# A nanobody against a bacterial BrnT family toxin

The surface this nanobody covers on a bacterial BrnT family toxin takes in a stretch of strands, the loop between them, and a helix running into the C-terminal tail.

Target sequence: MNNKNKFEWDENKRQSNIDKHGIDFEDAIQIFEDRMRVEAPSSQKGEERYITFGVVNEVVLAVVYTNRNNVKRIISARVAHENERRIYYFQE

Starting nanobody: QVQLVESGGGLVQAGGSLRLSCAASGFTVIDNIMFWYRQAPGKEREWVAAFNRRGGGSEYADSVKGRFTISRDNAKNTVYLQMNSLKPEDTAVYYCYVYVGSHYWGQGTQVTVSA

Co-folded model of the target and the binder:
């Protein structure tokens, strides 16, 4: 399956996210393959944003995105905070 | 179809208490992670509390820890937010939220805390 049709991002934001958080959006999108991921709303910046908590490479990440039709636009990716990690791990 | 209906908001003096309800239909609250958010005028929506599925416990924003308690009545398919020691800065519209294949919000209930 071709992930290029499912995800998009601003290249400058991708680079700044690497500089700030050490996380590449190209790796972060693996979060959406985590069946145990937690979906929640995020801040509104003129459009509705969502945040996903899930595991990528054995680390719980928090990925902020918005939906544009059938495409997820990735806004930021960071390591999840302690309470977000607890929400993720205590689901079962 | 999924629906969330909040109720229990109102006007209360600082130091007082309110209990909000979120009645859910179209899914079961015990099998899903339930969230409370709030939005004050001119501010962005902020997370308040989460209640994990089954026995997974609860989490709170730092600003409400020790004052607010989220709970669930599985028989009524309803989630509650008990708000104690209310402050004027708790004034907001309160929303419940769930993700069940898609993102769902209730219509909100207004809480106004007067000095």
């Amino acid at each position: 399956m071709n992930n290029k049709n499912k995800f998009e991002w601003d290249e400058n934001k991708r680079q700044s996210n690497i500089d700030k958080h050490g996380i590449d959006f190209e790796d972060a999108i693996q979060i959406f393959e985590d069946r145990m991921r937690v979906e929640a709303p995020s801040s509104q910046k003129g459009e509705e944003r969502y945040i996903t908590f899930g595991v990528v490479n054995e680390v719980v990440l928090a990925v902020v995105y918005t939906n544009r039709n059938n495409v997820k636009r990735i806004i930021s990716a960071r390591v999840a905070h302690e309470n977000e990690r607890r929400i993720y791990y205590f689901q079962e | 179809q999924v629906q969330l209906v909040e109720s229990g908001g109102g006007l209360v003096q600082a130091g007082g208490s309110l209990r909000l309800s979120c009645a859910a239909s179209g899914f079961t609250v015990i099998d899903n992670i339930m969230f409370w958010y709030r939005q004050a005028p001119g501010k962005e929506r902020e997370w308040v509390a989460a209640f994990n599925r089954r026995g997974g416990g609860s989490e709170y924003a730092d600003s409400v820890k020790g004052r607010f308690t989220i709970s669930r009545d599985n028989a009524k398919n309803t989630v509650y937010l008990q708000m104690n020691s209310l402050k004027p800065e708790d004034t907001a519209v309160y929303y419940c939220y769930v993700y069940v294949g898609s993102h769902y919000w209730g219509q909100g209930t207004q809480v106004t805390v007067s000095a």

Numbering runs sequentially along each chain rather than by an antibody scheme. All structures and outcomes here are computed, and none has been measured in the lab. Each round makes one swap in the template, the best design up to that point.

## Round 1: R53N

The binder's Arg53, in CDR2, rests against target Gln91. R53N is likely an improvement and enters the template. Asn53 trades that contact for a hydrogen bond to the backbone of target Glu92, suggesting that a short amide suits the tail better than a long, flexible side chain.

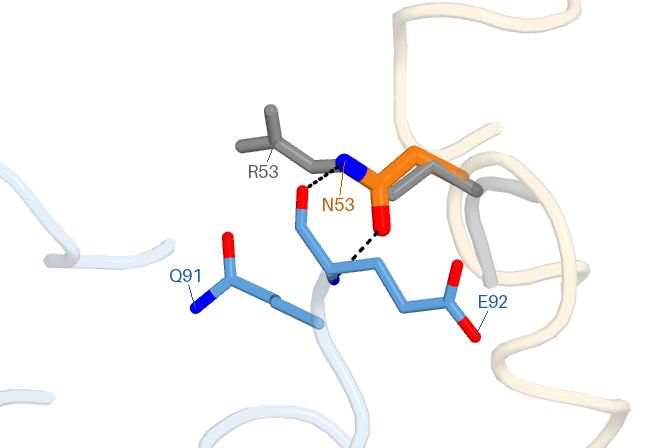
R53N with target Gln91 and Glu92, the old side chain in gray, the new in orange and the target's residues in blue. Throughout, dashed lines are the polar contacts of just the one model drawn; the text counts only contacts that most of the models share.

## Round 2: R54W

Next along CDR2, Arg54 lies against target Glu92. Engineered into the template, R54W is predicted to loosen binding sharply. Trp54 still touches Glu92, so contacts explain little, but a bulky, greasy ring may be a poor neighbor for this acidic chain end.

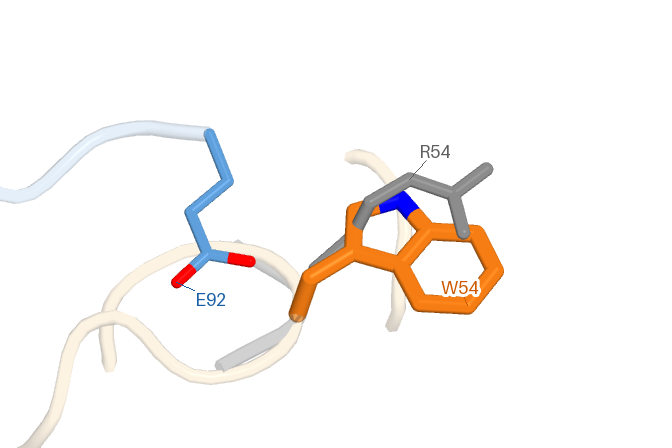
R54W with target Glu92.

## Round 3: R54H

The same binder arginine, beside target Glu92, now becomes histidine. Relative to the template, R54H makes the modeled interaction neither stronger nor weaker, and Arg54 stays. His54 keeps the contact, so a polar side chain may suffice without a full positive charge.

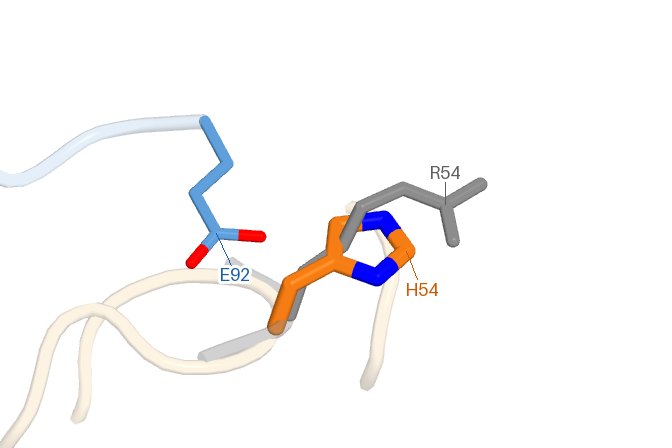
R54H with target Glu92.

## Round 4: N52L

Asn52, in the binder's CDR2, hydrogen-bonds to the backbone of target Ile87 and touches Gln91. What is modeled here is N52L, and it appears to impair binding severely. Leu52 meets target Ile87 and Phe90 but cannot make the hydrogen bond, a probable cause. The binder's Ile33, Arg45 and Trp47 each lose a contact too.

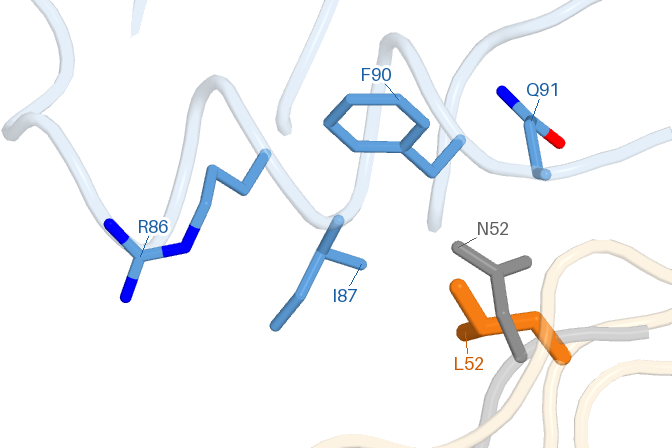
N52L with target Arg86, Ile87, Phe90 and Gln91.

## Round 5: H103R

In CDR3, the binder's His103 sits against target Tyr50. The binder bearing H103R is expected to engage the target far less tightly than the template does. It has no reliably modeled position, so there are no contacts to explain the loss.

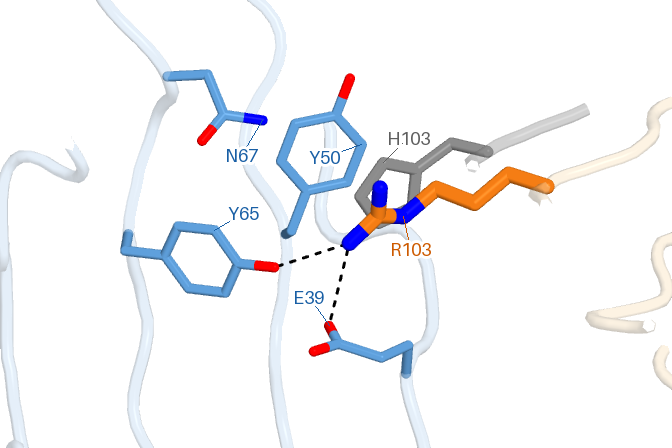
H103R with target Glu39, Tyr50, Tyr65 and Asn67.

## Round 6: S58T

The binder's Ser58, in CDR2, has no lasting contact with the target. S58T is likely a wash and is not kept. Thr58 also stays clear, which probably explains the tolerance, although the backbone of binder Gly55 gains a hydrogen bond to target Glu92.

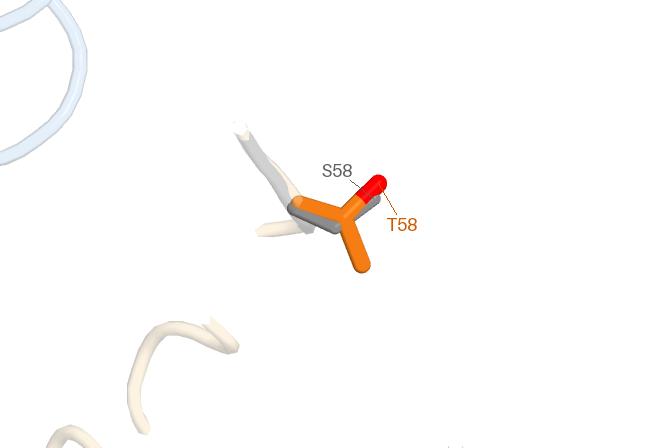
S58T, with no target residue close enough to draw.

## Round 7: G55Y

Gly55, in the binder's CDR2, only grazes target Glu92. Built into the template, G55Y loosens predicted binding greatly. Tyr55 contacts target Gln91 and Glu92 and hydrogen-bonds to the latter's backbone, but the binder's Ile33, Arg45 and Trp47 each lose a contact. The ring may gain its local hold by shifting the whole binder.

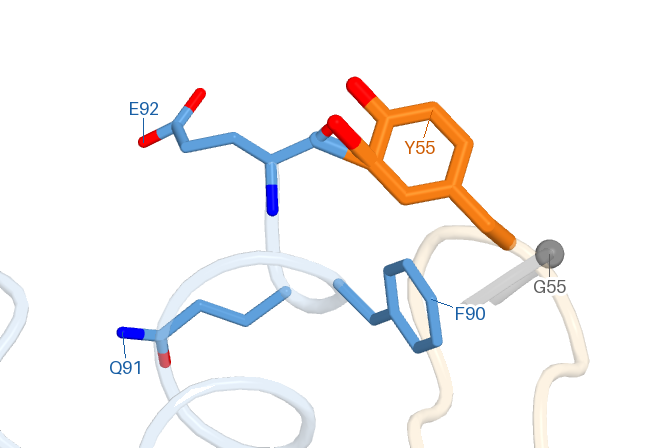
G55Y with target Phe90, Gln91 and Glu92.

## Round 8: Y97T

The binder's Tyr97, in CDR3, covers target Ala40 and Pro41. Relative to the template, Y97T makes the computed interaction stronger, and it is carried forward alongside R53N. Thr97 touches only Pro41, while binder His103 now reaches target Glu39 and Ala40. Removing the ring plausibly lets the histidine settle against the strand.

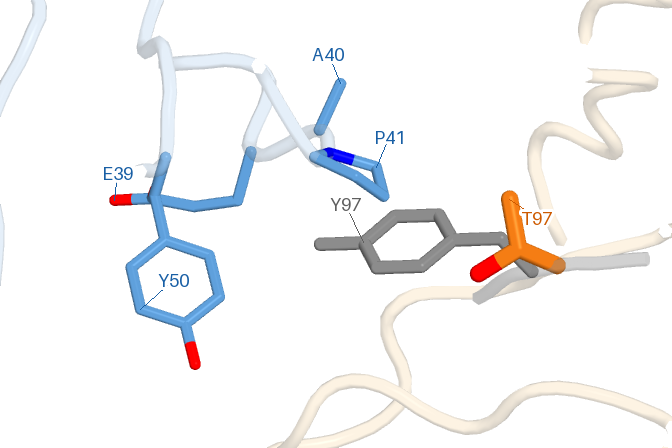
Y97T with target Glu39, Ala40, Pro41 and Tyr50.

## Round 9: E59A

Glu59, in the binder's CDR2, lies along the target helix at Asn83, Arg86 and Ile87 and forms a salt bridge with Arg86. Modeled next is E59A, which appears to impair binding badly. Ala59 retains only Ile87. A new backbone hydrogen bond from binder Ser58 to Arg86 seems a poor substitute for the charge pair.

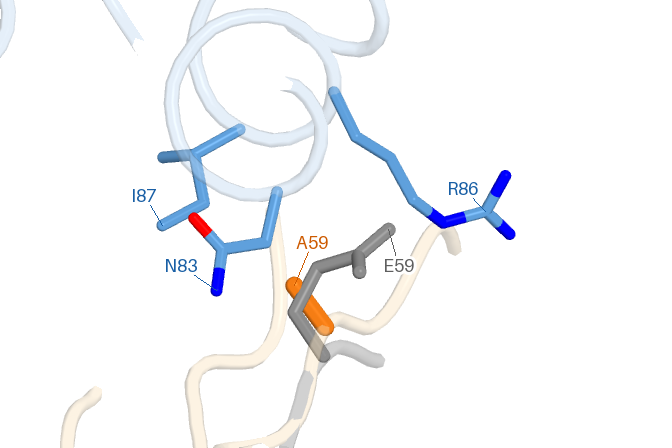
E59A with target Asn83, Arg86 and Ile87.

## Round 10: G56N

The binder's Gly56, in CDR2, brushes target Phe90 and Glu92. With G56N, the binder is predicted to engage the target much less tightly than the template does. Asn56 finds no stable partner, and binder Asn53 loses its hydrogen bond to Glu92. The loop may need a backbone shape that glycine adopts more easily.

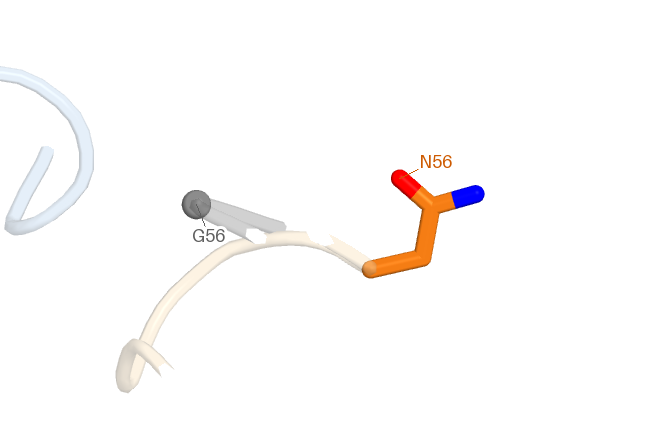
G56N, with the old binder laid onto the new pose and no target residue close enough to draw.

## Round 11: N52T

Binder Asn52, which bonds to the backbone of target Ile87 and touches Gln91, now becomes threonine. N52T is likely a major setback. Like leucine, Thr52 contacts target Ile87 and Phe90 without the hydrogen bond. Polarity alone seems insufficient, perhaps because the hydroxyl lacks the amide's reach.

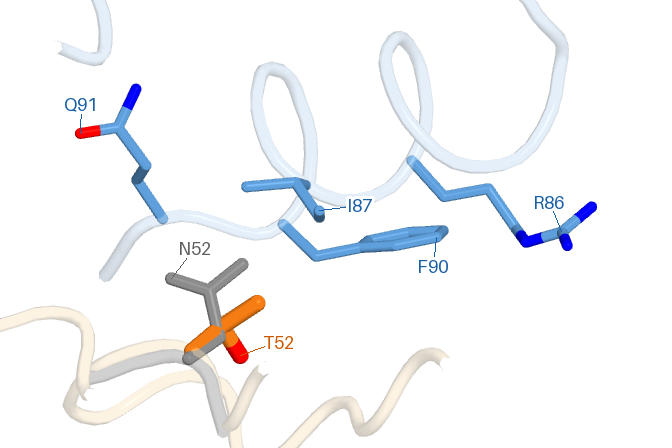
N52T with target Arg86, Ile87, Phe90 and Gln91.

## Round 12: H103V

The binder's His103 now spans target Glu39, Ala40 and Tyr50. Introduced into the template, H103V is computed to loosen binding substantially. Val103 keeps Tyr50 and picks up target Pro41 but leaves Glu39 and Ala40, and binder Ile33 and Arg45 each lose a contact. Since arginine also fares poorly, histidine's compact, flat ring may be what fits.

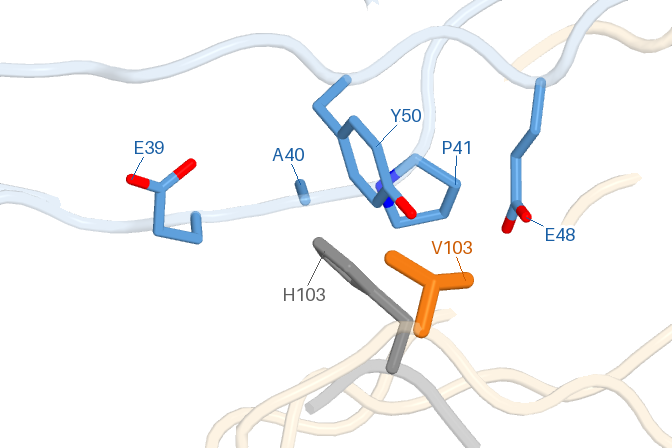
H103V with target Glu39, Ala40, Pro41, Glu48 and Tyr50.

## Round 13: F35Y

Phe35, in the binder's CDR1, presses against target Ala40. Compared with the template, F35Y makes the predicted interaction much weaker. The variant cannot be placed with confidence, so it is only a guess that the added hydroxyl crowds a nonpolar spot.

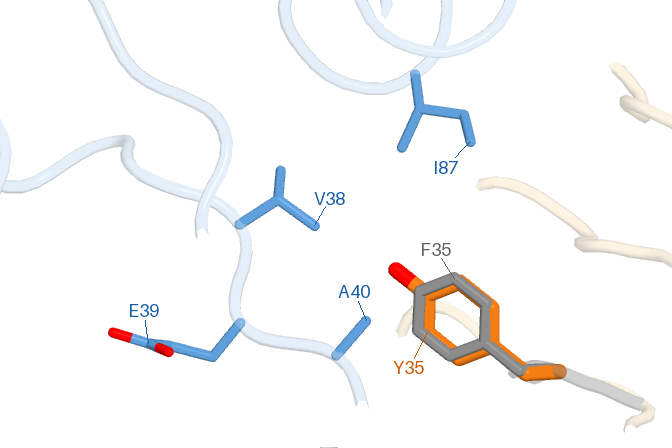
F35Y laid onto the earlier design's pose, with target Val38, Glu39, Ala40 and Ile87.

## Round 14: T97M

The binder's Thr97 touches target Pro41. The swap modeled here is T97M, and it appears to impair binding heavily. No dependable pose emerges, leaving the cause open. Size alone is an unlikely explanation, because the larger tyrosine is accommodated in the starting design.

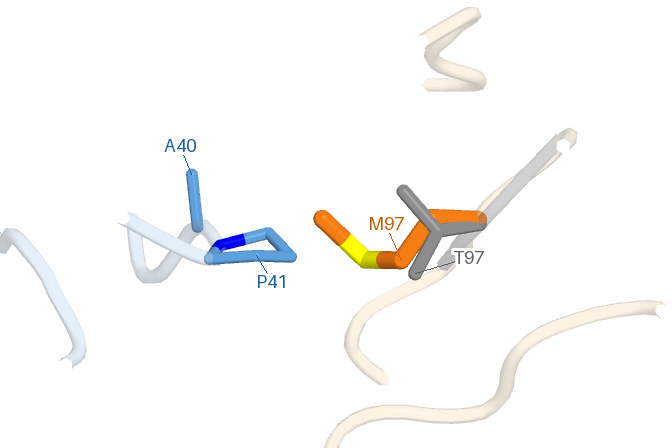
T97M laid onto the earlier design's pose, with target Ala40 and Pro41.

## Round 15: I33T

Ile33, in the binder's CDR1, links target Val38 on the strand with Ile87 and Gln91. The binder bearing I33T is expected to hold the target far less tightly than the template does. Thr33 just skims Gln91, so the loss probably comes from leaving the hydrophobic Val38 and Ile87 without their shared partner.

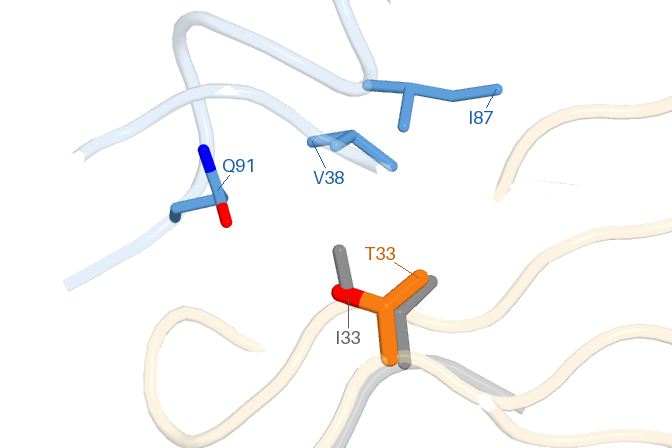
I33T with target Val38, Ile87 and Gln91.

## Round 16: N52L

Leucine again replaces binder Asn52, partner to target Ile87 and Gln91, this time with Thr97 in the template. N52L is likely a large setback here too. Leu52 touches Ile87 without a hydrogen bond, and binder Ile33 again loses Ile87, reinforcing the case for the amide.

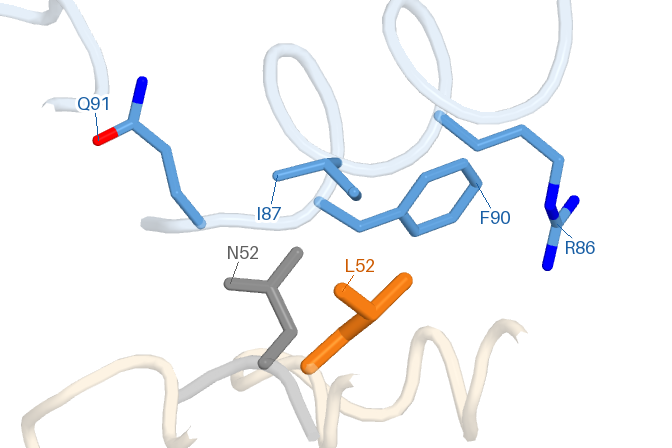
N52L with target Arg86, Ile87, Phe90 and Gln91.

## Round 17: N53L

The binder's Asn53 hydrogen-bonds to the backbone of target Glu92. Placed in the template, N53L is predicted to loosen binding drastically. Leu53 leans on target Gln91, while binder Asn52 shifts from Gln91 to Phe90. Leucine is close to asparagine in size, which points to the missing polar group.

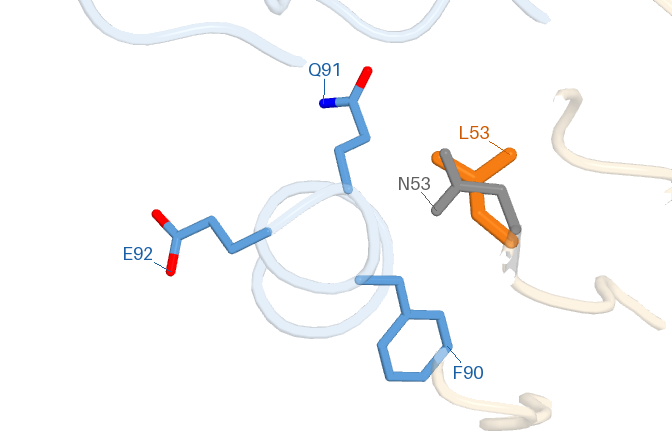
N53L with target Phe90, Gln91 and Glu92.

## Round 18: N53Y

Tyrosine now replaces binder Asn53, the partner of target Glu92's backbone. Relative to the template, N53Y makes the modeled interaction far weaker. Tyr53 makes only glancing contact with target Met36 and Gln91, and binder Ile33 loses Ile87. Arginine, leucine and tyrosine all lack asparagine's bond to the tail, which probably accounts for its advantage.

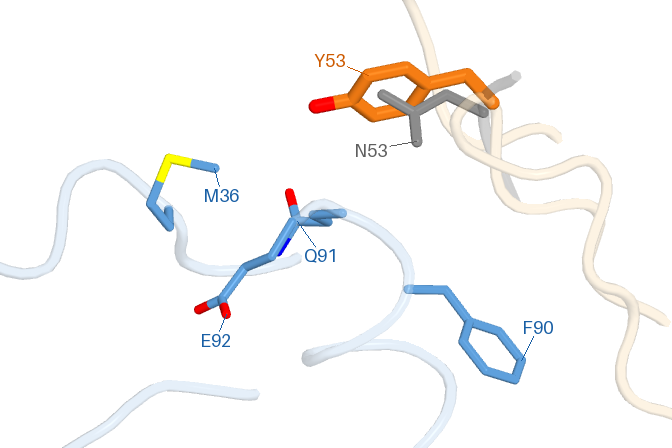
N53Y with target Met36, Phe90, Gln91 and Glu92.

## Round 19: E59D

Binder Glu59 pairs with target Arg86 and touches Asn83 and Ile87. What is modeled is E59D, the same charge on a shorter side chain, and it appears to impair binding severely. The placement is too uncertain to show why. Together with the alanine result, it suggests that both charge and reach matter.

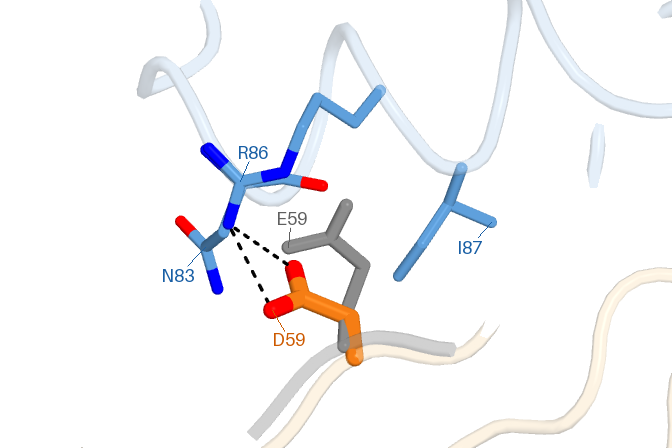
E59D with target Asn83, Arg86 and Ile87.

## The resulting design

The best design overall carries R53N and Y97T. It is predicted to bind better than the starting nanobody, and its interface is modeled with confidence.

Final nanobody: QVQLVESGGGLVQAGGSLRLSCAASGFTVIDNIMFWYRQAPGKEREWVAAFNNRGGGSEYADSVKGRFTISRDNAKNTVYLQMNSLKPEDTAVYYCTVYVGSHYWGQGTQVTVSA

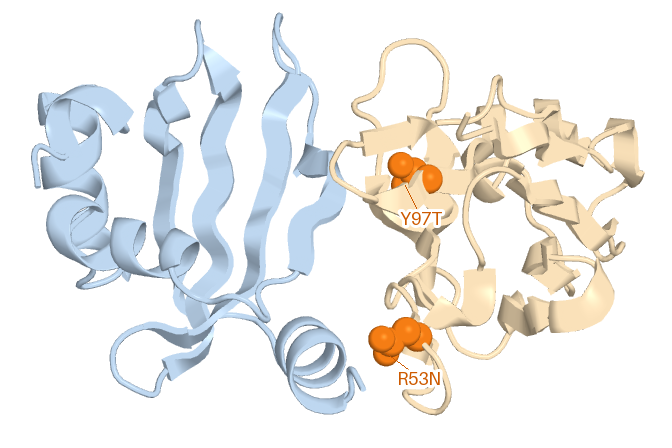
The whole final complex, with the target in pale blue, the binder in pale orange and the side chains that differ from the start as orange spheres.

## What this target wants

Along the target's helix and tail, the predictions favor precisely placed polar groups: binder Glu59 for the salt bridge to Arg86, and Asn52 and Asn53 for the backbones of Ile87 and Glu92. Binder position 54 accepts arginine or histidine, while 55 and 56 do best as glycine among the residues tried.

Toward the strands, they favor a close fit: hydrophobic binder Ile33 between target Val38 and Ile87, Phe35 on Ala40, small Thr97 at Pro41, and His103 across Glu39, Ala40 and Tyr50. The binder's framework residues Tyr37, Glu44, Arg45, Trp47 and Trp105 also contact the target but remain untested.

The predictions argue against bulky aromatics at binder positions 53 to 55, trading backbone hydrogen bonds for nonpolar contact, shortening Glu59, and putting methionine at 97. Even modest swaps such as I33T and F35Y carry a large predicted cost.